Minibinder variants against ribonuclease P protein component from Microlunatus

Target sequence: MLPARLRMRASAEFRATISTGRRIRRSTLMLYVAEPSDAEHSSAAGPRIGLIVGRNVGNAVQRNRVKRRLRHGVARLLEEEPTQARIVIRAFPSAAAGSDRVIEDLSSAWHAGLNEKKRIRP

Starting binder sequence: SPIELLRELEKAVDNEDKKGMMKTVNAVMDELKATGMHKFIDLAFDVYFAIREFIEAINEGSPDAEKKKKKAKRLTKQLLNEVIEYLSQ

Predicted structure:
Amino acid sequence: MLPARLRMRASAEFRATISTGRRIRRSTLMLYVAEPSDAEHSSAAGPRIGLIVGRNVGNAVQRNRVKRRLRHGVARLLEEEPTQARIVIRAFPSAAAGSDRVIEDLSSAWHAGLNEKKRIRP
Amino acid sequence: SPIELLRELEKAVDNEDKKGMMKTVNAVMDELKATGMHKFIDLAFDVYFAIREFIEAINEGSPDAEKKKKKAKRLTKQLLNEVIEYLSQ
């Protein structure tokens, strides 16, 4: 379970992460990864995780299902690849298909975005 | 008001005013929070992403710019209409 203290709530925090972060696109989602804004604001409080599942993904039931899958996936990834990064996950409409692709895309994008070894050019 | 800001955003999209679009969409999101209209945040983010994608298409000279403009206009109008309906209750 993703702890509430790590969840982004204010839209301004989401927008800051989106505007400054690296973008990693997959078929069901986009990952935005930004470093803490500066040393004075990186209090070692942990990462900040935001989920955006827009109206174009589906009805409320479908959107909540996608959100729950992403929260579970993030919690697992944080155990395996700890970070202090600010991360926003934006779901695409294809995320509602009810497949495990969302989890696969999240893991793949997470690994690529946090390693920064090579960015795949489209 | 969110209505006035959304109408301003429509004008900025029509005029392809990149700075105006970004400033105004941020103001829309701040205003929706300030007025307690949290039910629109998901649609507001759809608008926000459409605006950013349109600005990117303009900057890159992409052949997709017209398609991105149409999407930004459509989503902005959708949010405006839903806010108007909500406030008329």
């Amino acid at each position: 379970m993703l702890p509430a203290r790590l969840r982004m709530r204010a839209s301004a925090e989401f927008r800051a992460t989106i505007s400054t972060g690296r973008r990693i696109r997959r078929s069901t989602l986009m990952l935005y990864v930004a470093e803490p804004s500066d040393a004075e604001h990186s209090s070692a409080a942990g990462p900040r995780i935001g989920l955006i599942v827009g109206r174009n993904v589906g009805n409320a039931v479908q959107r909540n299902r996608v959100k729950r899958r992403l929260r579970h996936g993030v919690a697992r990834l944080l155990e395996e690849e700890p970070t202090q990064a600010r991360i926003v996950i934006r779901a695409f409409p294809s995320a509602a298909a009810g497949s495990d692709r969302v989890i696969e895309d999240l893991s793949s994008a997470w690994h690529a975005g946090l390693n920064e070894k090579k960015r795949i050019r489209p | 008001s969110p209505i006035e800001l959304l109408r301003e955003l429509e004008k900025a999209v029509d005029n392809e005013d990149k700075k105006g679009m970004m400033k105004t969409v941020n103001a829309v999101m701040d205003e929706l929070k300030a007025t307690g209209m949290h039910k629109f945040i998901d649609l507001a983010f759809d608008v926000y992403f459409a605006i950013r994608e349109f600005i990117e298409a303009i900057n890159e000279g992409s052949p997709d710019a017209e398609k991105k403009k149409k999407k930004a206009k459509r989503l902005t109008k959708q949010l405006l209409n839903e806010v108007i309906e909500y406030l008329s209750q």

All structures and binding outcomes here are computed predictions, and none has been measured.

1. Phe49Leu comes out far behind the starting design in the prediction. In the starting design, which is the first baseline, Phe49 on the binder's third helix lies against the target's Ile18, Tyr32, Ile52 and Arg90. With leucine, no reliable binding pose emerges. Leucine is still hydrophobic but is smaller and lacks a flat ring, so this patch probably needs the shape of phenylalanine as well as its nonpolar character.

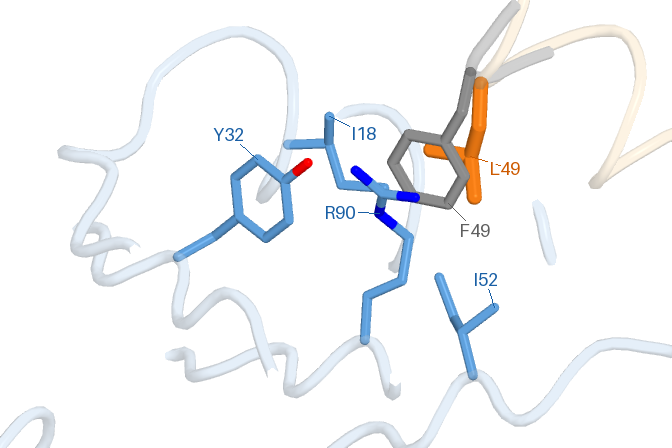
Phe49Leu beside target Ile18, Tyr32, Ile52 and Arg90, with the old side chain gray, the new one orange and target residues blue. The close-ups each come from a single predicted structure, whose polar contacts are dashed; a bond that most other predictions lack is treated as absent in the text.

2. Lys39Trp + Tyr48Leu + Arg52Phe also finishes far behind in the prediction. In the baseline, binder Lys39 has a backbone hydrogen bond with target Arg55, while binder Tyr48 covers target Arg15 and Ile18, and binder Arg52 leans on that same isoleucine. The variant cannot be placed on the target with confidence. Disturbing the cover over Ile18 may matter, but the replacements cannot be judged separately.

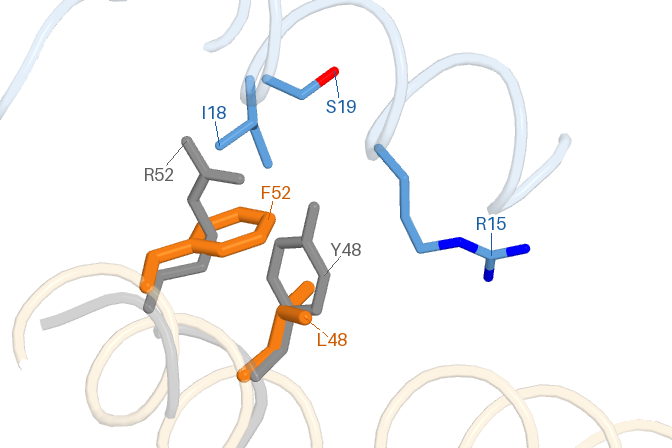
Arg52Phe and Tyr48Leu with target Arg15, Ile18 and Ser19.

3. Glu4Ala + Asp46Glu comes out ahead in the prediction and becomes the baseline. Position 4, on the binder's first helix, has no lasting target contact with either side chain. Binder Glu46 keeps the aspartate's hydrogen bond to the backbone of target Arg55 but stops packing against target Gly54, and binder Asp42 loses its salt bridge to target Arg63. These contacts do not account for the gain.

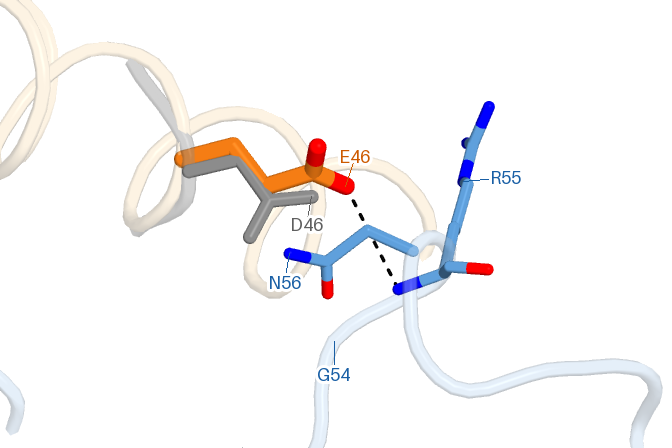
Asp46Glu with target Gly54, Arg55 and Asn56.

4. The prediction puts Phe40Asn + Glu46Ser + Gln78Arg behind the baseline. Binder Ser46 no longer bonds to the backbone of target Arg55. Binder Phe40 and Gln78 only graze that arginine; Asn40 drops away from it, and Arg78 brings a like charge close. Binder Leu43 also loses its packing there. New contacts, including a salt bridge from binder Asp42 to the same arginine, apparently fail to offset the lost bond and possible repulsion.

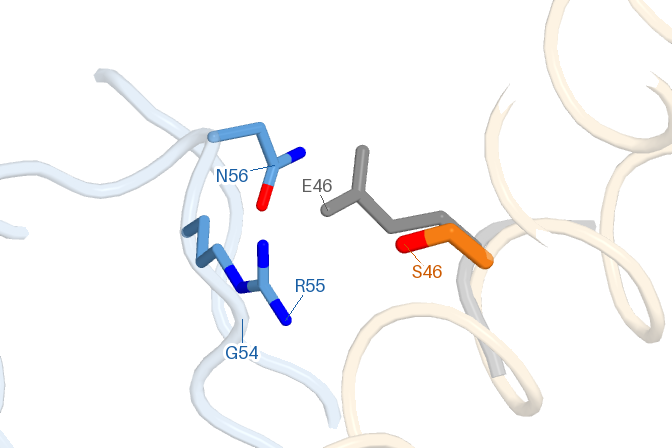
Glu46Ser with target Gly54, Arg55 and Asn56.

5. Lys39Gln comes out about level in the prediction, so the baseline stands. In this baseline, binder Lys39 only brushes target Arg55, and glutamine does the same. Removing a positive charge near an arginine could be expected to help, but this side chain seems too peripheral to matter much.

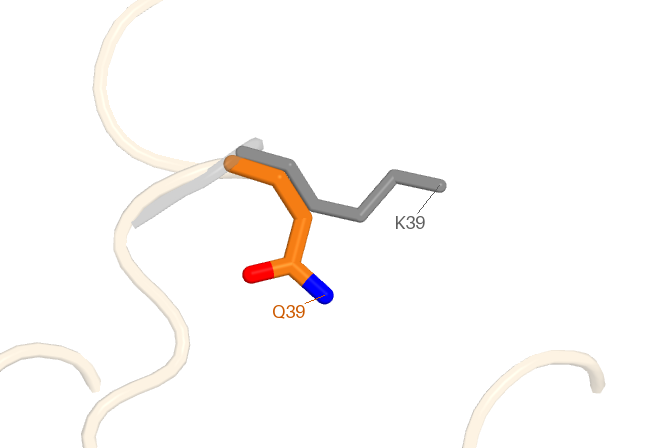
Lys39Gln, with no target residue near enough to be drawn.

6. Phe45Trp + Glu46Asp + Lys68Leu moves ahead in the prediction and is carried forward. Binder Phe45 packs against target Ser11, Phe14 and Ile52; the larger tryptophan gives up Ser11 but also reaches Arg15 and Ile18. Binder Asp46, now restored, fits against the target's Gly54, Arg55 and Asn56 and hydrogen bonds to the backbone of the latter two. Position 68 stays off the interface. Binder Asp42 regains its salt bridge to target Arg63, while binder Met29 and Phe49 lose touch with target Arg15 and Tyr32, respectively. Broader aromatic cover and a closer fit to the loop are both plausible causes, though neither is isolated.

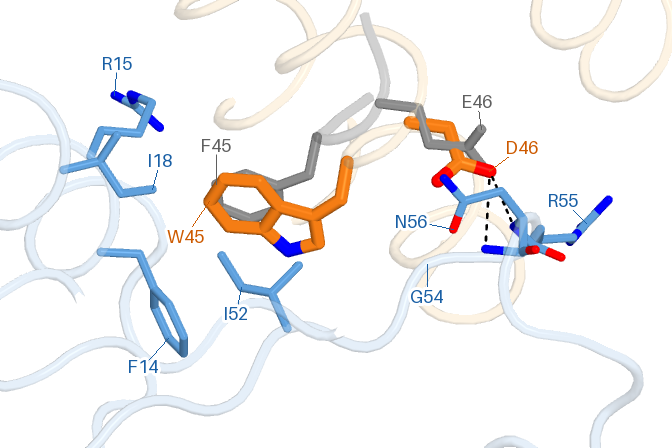
Phe45Trp and Glu46Asp with target Phe14, Arg15, Ile18, Ile52, Gly54, Arg55 and Asn56.

7. Lys33Glu comes out ahead in the prediction and gives the next baseline. Lys33, on the binder's second helix, has only glancing contact with target Arg9, Ala10 and Ser11. Glutamate packs against Ala10 and hydrogen bonds to both the backbone and the side chain of Ser11. Binder Met29 and Trp45 also recover their packing on target Arg15 and Ser11, respectively. A carboxylate can accept hydrogen bonds where lysine cannot, and its charge likely suits this arginine-rich stretch near the start of a target helix.

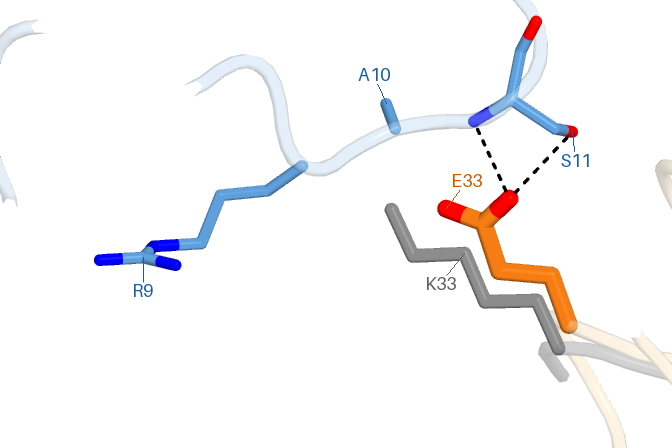
Lys33Glu with target Arg9, Ala10 and Ser11.

8. Glu33Met + Phe49Trp + Glu82Gln falls far behind in the prediction. Binder Met33 packs against target Ala10, Ser11 and Phe14 but forms none of the glutamate's hydrogen bonds. Binder Trp49 keeps target Ile18 and Arg90 while losing Ile52, which suggests the bigger ring fits less well. On the binder's fourth helix, Gln82 gives up the salt bridge to target Arg55. Binder Asn26 also loses its hydrogen bond to target Arg15, so the damage may have several sources.

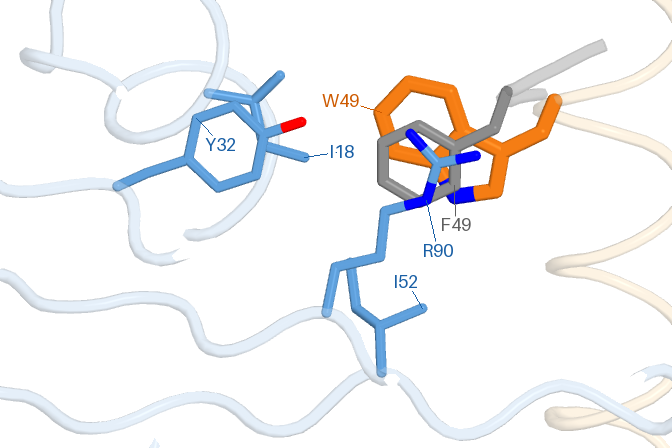
Phe49Trp with target Ile18, Tyr32, Ile52 and Arg90.

9. With Asp42Val, the variant comes out behind in the prediction. Binder Asp42 rests on target Gly54 and forms a salt bridge with target Arg63. Valine packs against both of these and target Arg55, but cannot pair with a charge, and binder Asp46 loses some packing on the target loop. Extra nonpolar contact seems a poor exchange for an acid on this basic surface.

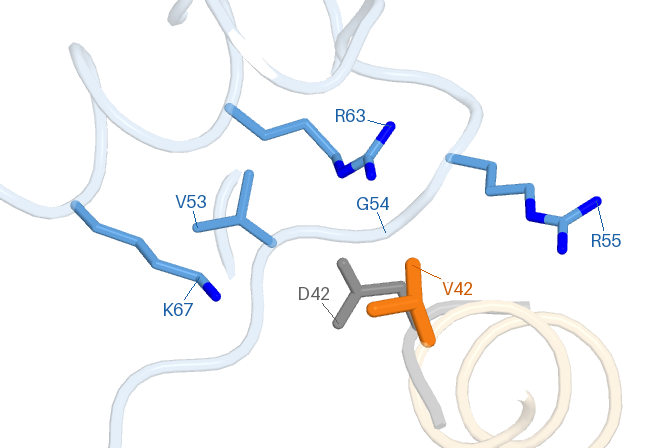
Asp42Val with target Val53, Gly54, Arg55, Arg63 and Lys67.

10. Asp46Glu + Phe49Arg lands far behind in the prediction. No dependable pose remains to preserve the hold of binder Asp46 on the target loop, or of binder Phe49 on target Ile18, Ile52 and Arg90. Glutamate at 46 was part of an earlier baseline, so the arginine is the likelier cause. It would put a positive charge on a hydrophobic patch next to the target's own Arg90.

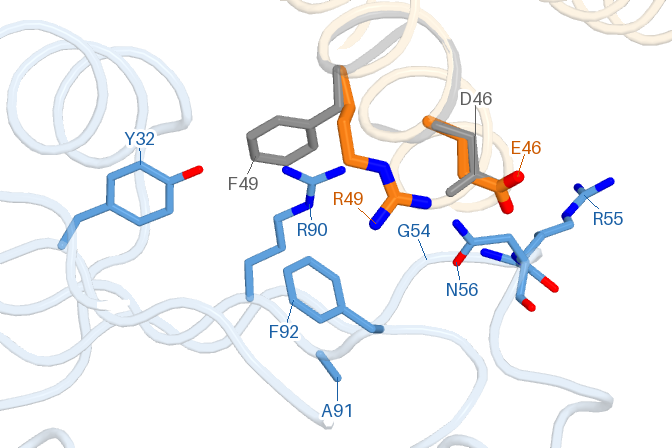
Phe49Arg and Asp46Glu, with the variant laid onto the earlier design's pose, beside target Tyr32, Gly54, Arg55, Asn56, Arg90, Ala91 and Phe92.

11. Asp42Glu is roughly level with the baseline in the prediction and is not kept. Binder Glu42 preserves the packing on target Gly54 and the salt bridge to target Arg63, and its longer reach adds a bridge to target Lys67. The addition brings no evident benefit. Set beside the valine variant, this suggests that charge matters more than length here.

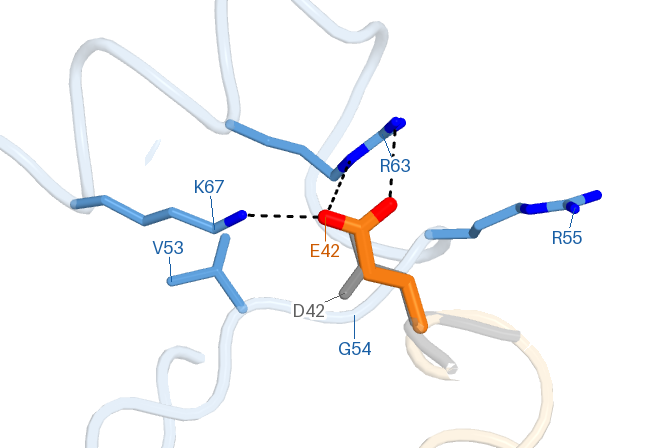
Asp42Glu with target Val53, Gly54, Arg55, Arg63 and Lys67.

12. The prediction places Glu33Leu + Glu82Gly far behind. Binder Leu33 scarcely reaches target Ser11, where glutamate was hydrogen bonded, and binder Gly82 has no side chain to pair with target Arg55. Binder Met29 and Trp45 lose some packing too, although binder Asp42 gains contact with target Arg55. Removing acidic anchors on both flanks probably loosens the interface, and glycine may also destabilize the fourth helix.

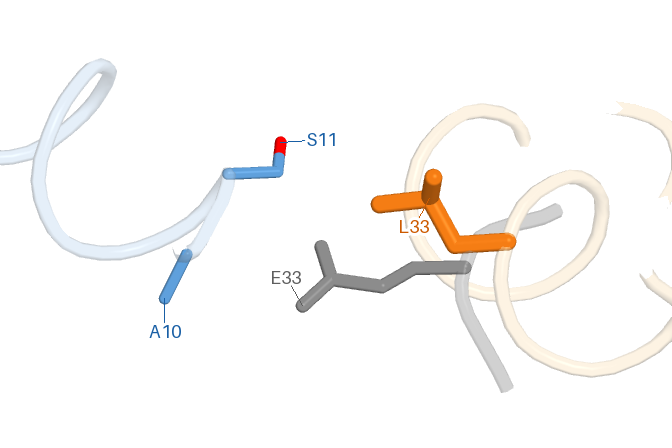
Glu33Leu with target Ala10 and Ser11.

13. Asn26Tyr + Leu43Glu + Phe49Asp comes out far behind in the prediction. In the baseline, binder Asn26 hydrogen bonds to target Arg15, and binder Leu43 lies along target Arg55. The variant has no credible pose. Although an aspartate at binder position 49 might seem a partner for target Arg90, it would leave target Ile18 and Ile52 without their aromatic cover. The other replacements may add to the loss.

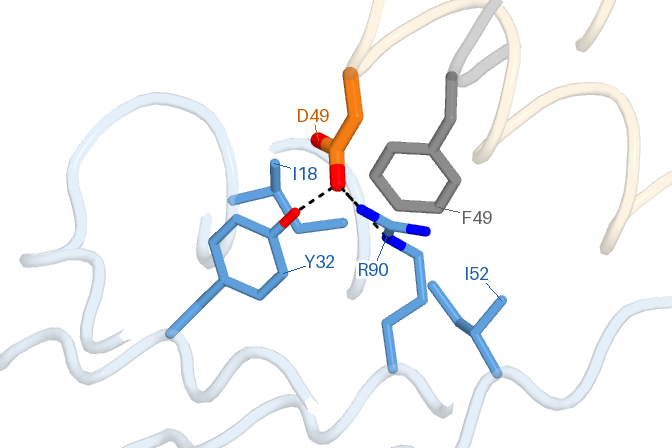
Phe49Asp with target Ile18, Tyr32, Ile52 and Arg90.

14. Asp42Asn + Leu43Phe + Arg52Asn ends up behind in the prediction. Binder Asn42 still rests on target Gly54 but lacks the salt bridge to target Arg63. Binder Phe43 packs against target Arg55 as leucine does, while the short binder Asn52 no longer reaches target Ile18. The result fits a need for charge at 42, though the lost packing at 52 could contribute as well.

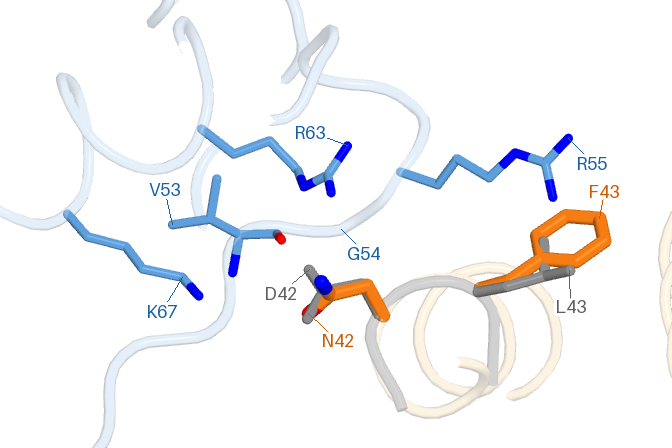
Asp42Asn and Leu43Phe with target Val53, Gly54, Arg55, Arg63 and Lys67.

15. Glu56Trp comes out about even in the prediction, leaving the baseline unchanged. Binder Glu56 forms a salt bridge with target Arg23, whereas tryptophan lies against Arg121 and Pro122 at the end of the target chain. Either the new packing compensates for the bridge, or neither interaction contributes much at this edge.

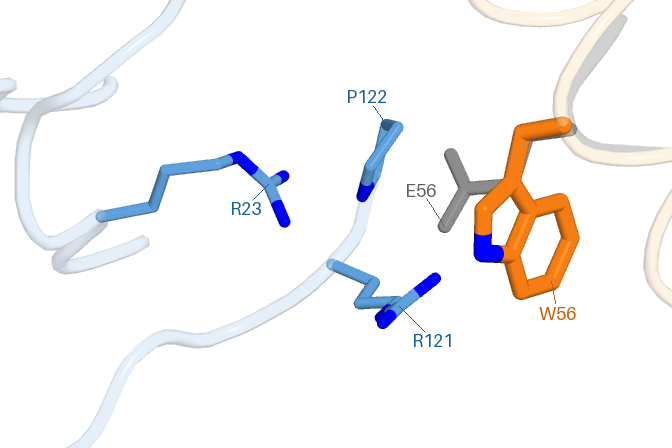
Glu56Trp with target Arg23, Arg121 and Pro122.

16. Asp42Ser + Leu43Glu + Asp46Ser drops far behind in the prediction. Binder Ser42 trades the salt bridge with target Arg63 for a hydrogen bond to the backbone of target Val53. Binder Ser46 bonds to target Asn56 but loses the aspartate's packing and backbone bonds along the loop. Binder Glu43 exchanges packing on target Arg55 for a salt bridge. An acid at 43 apparently cannot stand in for those at 42 and 46.

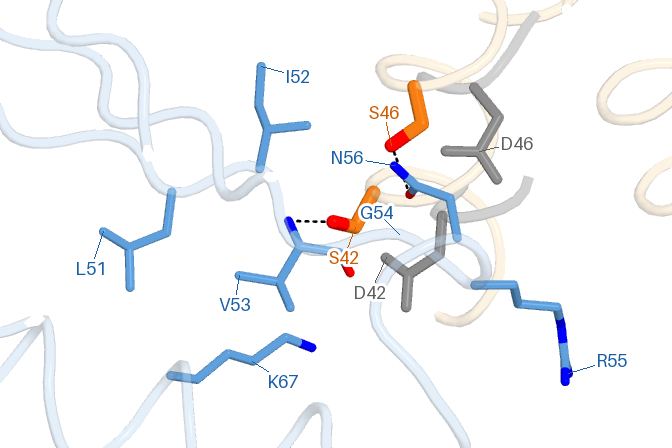
Asp42Ser and Asp46Ser with target Leu51, Ile52, Val53, Gly54, Arg55, Asn56 and Lys67.

17. Phe40Leu + Leu43Val + Glu82Leu comes out behind in the prediction. All three binder positions border target Arg55: Leu40 loses the phenylalanine's light touch, Val43 keeps its packing, and Leu82 cannot form the salt bridge. Binder Asp42 and Asp46 also slip off target Gly54, and Asp46 loses its bond to the Arg55 backbone. The residues surrounding this arginine may therefore help seat the whole target loop.

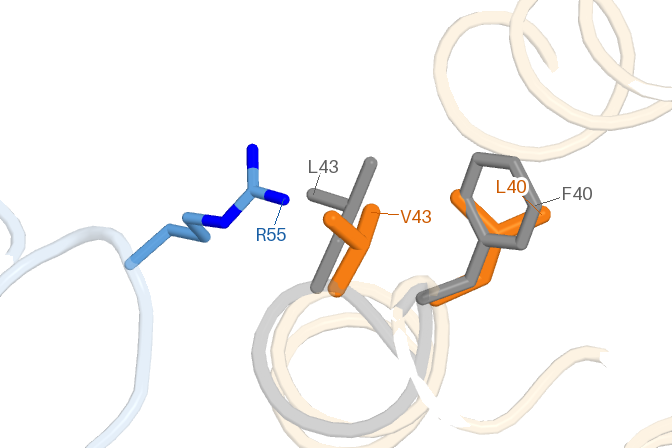
Leu43Val and Phe40Leu with target Arg55.

18. For Glu33Gln + Asp46Glu, the prediction puts the variant behind. Binder Gln33 keeps the hydrogen bonds to target Ser11 and adds one to the backbone of target Arg9. Binder Glu46 keeps the backbone bonds to target Arg55 and Asn56 but leaves target Gly54. With so much retained, the contacts explain the decline only weakly. The missing charge at 33 or the longer side chain at 46 could be responsible.

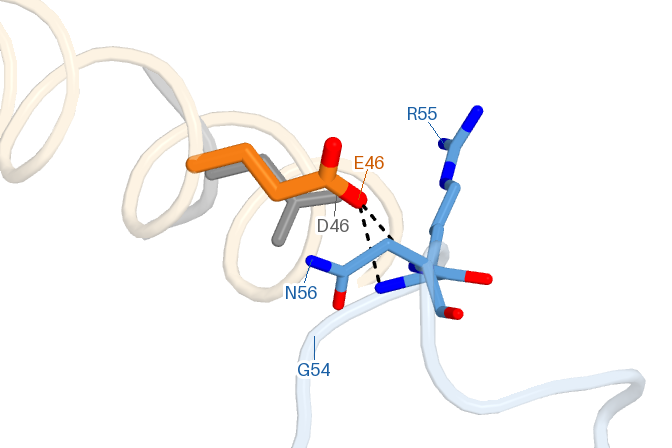
Asp46Glu with target Gly54, Arg55 and Asn56.

19. Tyr48Phe + Phe49Asp + Glu82Gln comes out far behind in the prediction. The binder adopts a different pose, with its Phe48 against target Arg7 instead of Arg15 and Ile18. Binder Asp49 lies by target Lys67, away from the hydrophobic patch, and binder Gln82 has no stable partner in place of target Arg55. This is consistent with Phe49 helping to set the pose, although it is not replaced alone here.

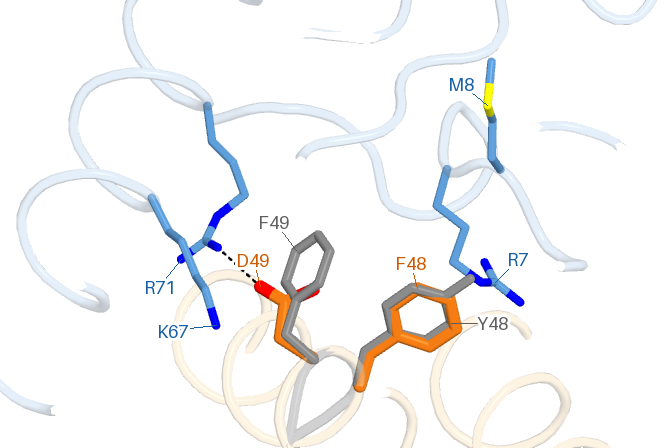
Phe49Asp and Tyr48Phe, with the old binder laid onto the new pose, beside target Arg7, Met8, Lys67 and Arg71.

The best design overall is variant 7, which carries Glu4Ala + Lys33Glu + Phe45Trp + Lys68Leu, with position 46 back at its original aspartate. It comes out far ahead of the starting design in the prediction, and its interface is modelled with confidence.

Final binder sequence: SPIALLRELEKAVDNEDKKGMMKTVNAVMDELEATGMHKFIDLAWDVYFAIREFIEAINEGSPDAEKLKKKAKRLTKQLLNEVIEYLSQ

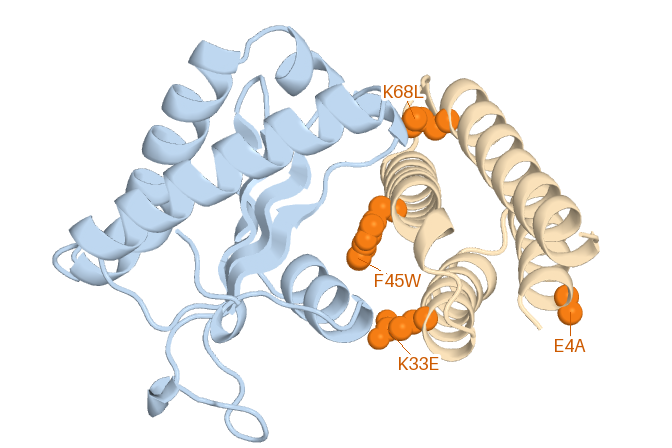
The whole final complex, with the target pale blue, the binder pale orange and side chains that differ from the start as orange spheres.

The predictions favor an aromatic center on the binder's third helix. Phe49 covers target Ile18, Ile52 and Arg90, and every variant that replaces it falls far behind, although only leucine is tried alone. Beside it, Trp45 spans target Ser11, Phe14, Arg15, Ile18 and Ile52, with its benefit seen only in combination. Binder Tyr48 and Arg52 complete the cover over Ile18.

Around that center, the predictions favor well-placed acids on the binder: glutamate at 33 for target Ser11, aspartate or glutamate at 42 for target Arg63, and an acid at 46, aspartate in the best design, for the backbone of target Arg55 and Asn56. Binder Leu43 and Glu82 flank Arg55 and appear worth keeping, though neither is replaced alone. Binder Asn26, Met29 and Asp30 meet target Arg15 and binder Glu53 pairs with target Arg90, but their individual value is untested. Positions 39 and 56 tolerate glutamine and tryptophan, respectively.

The predictions argue against resizing or charging position 49, trading the acids at 33, 42, 46 and 82 for neutral side chains, and, more tentatively, adding positive charge near target Arg55.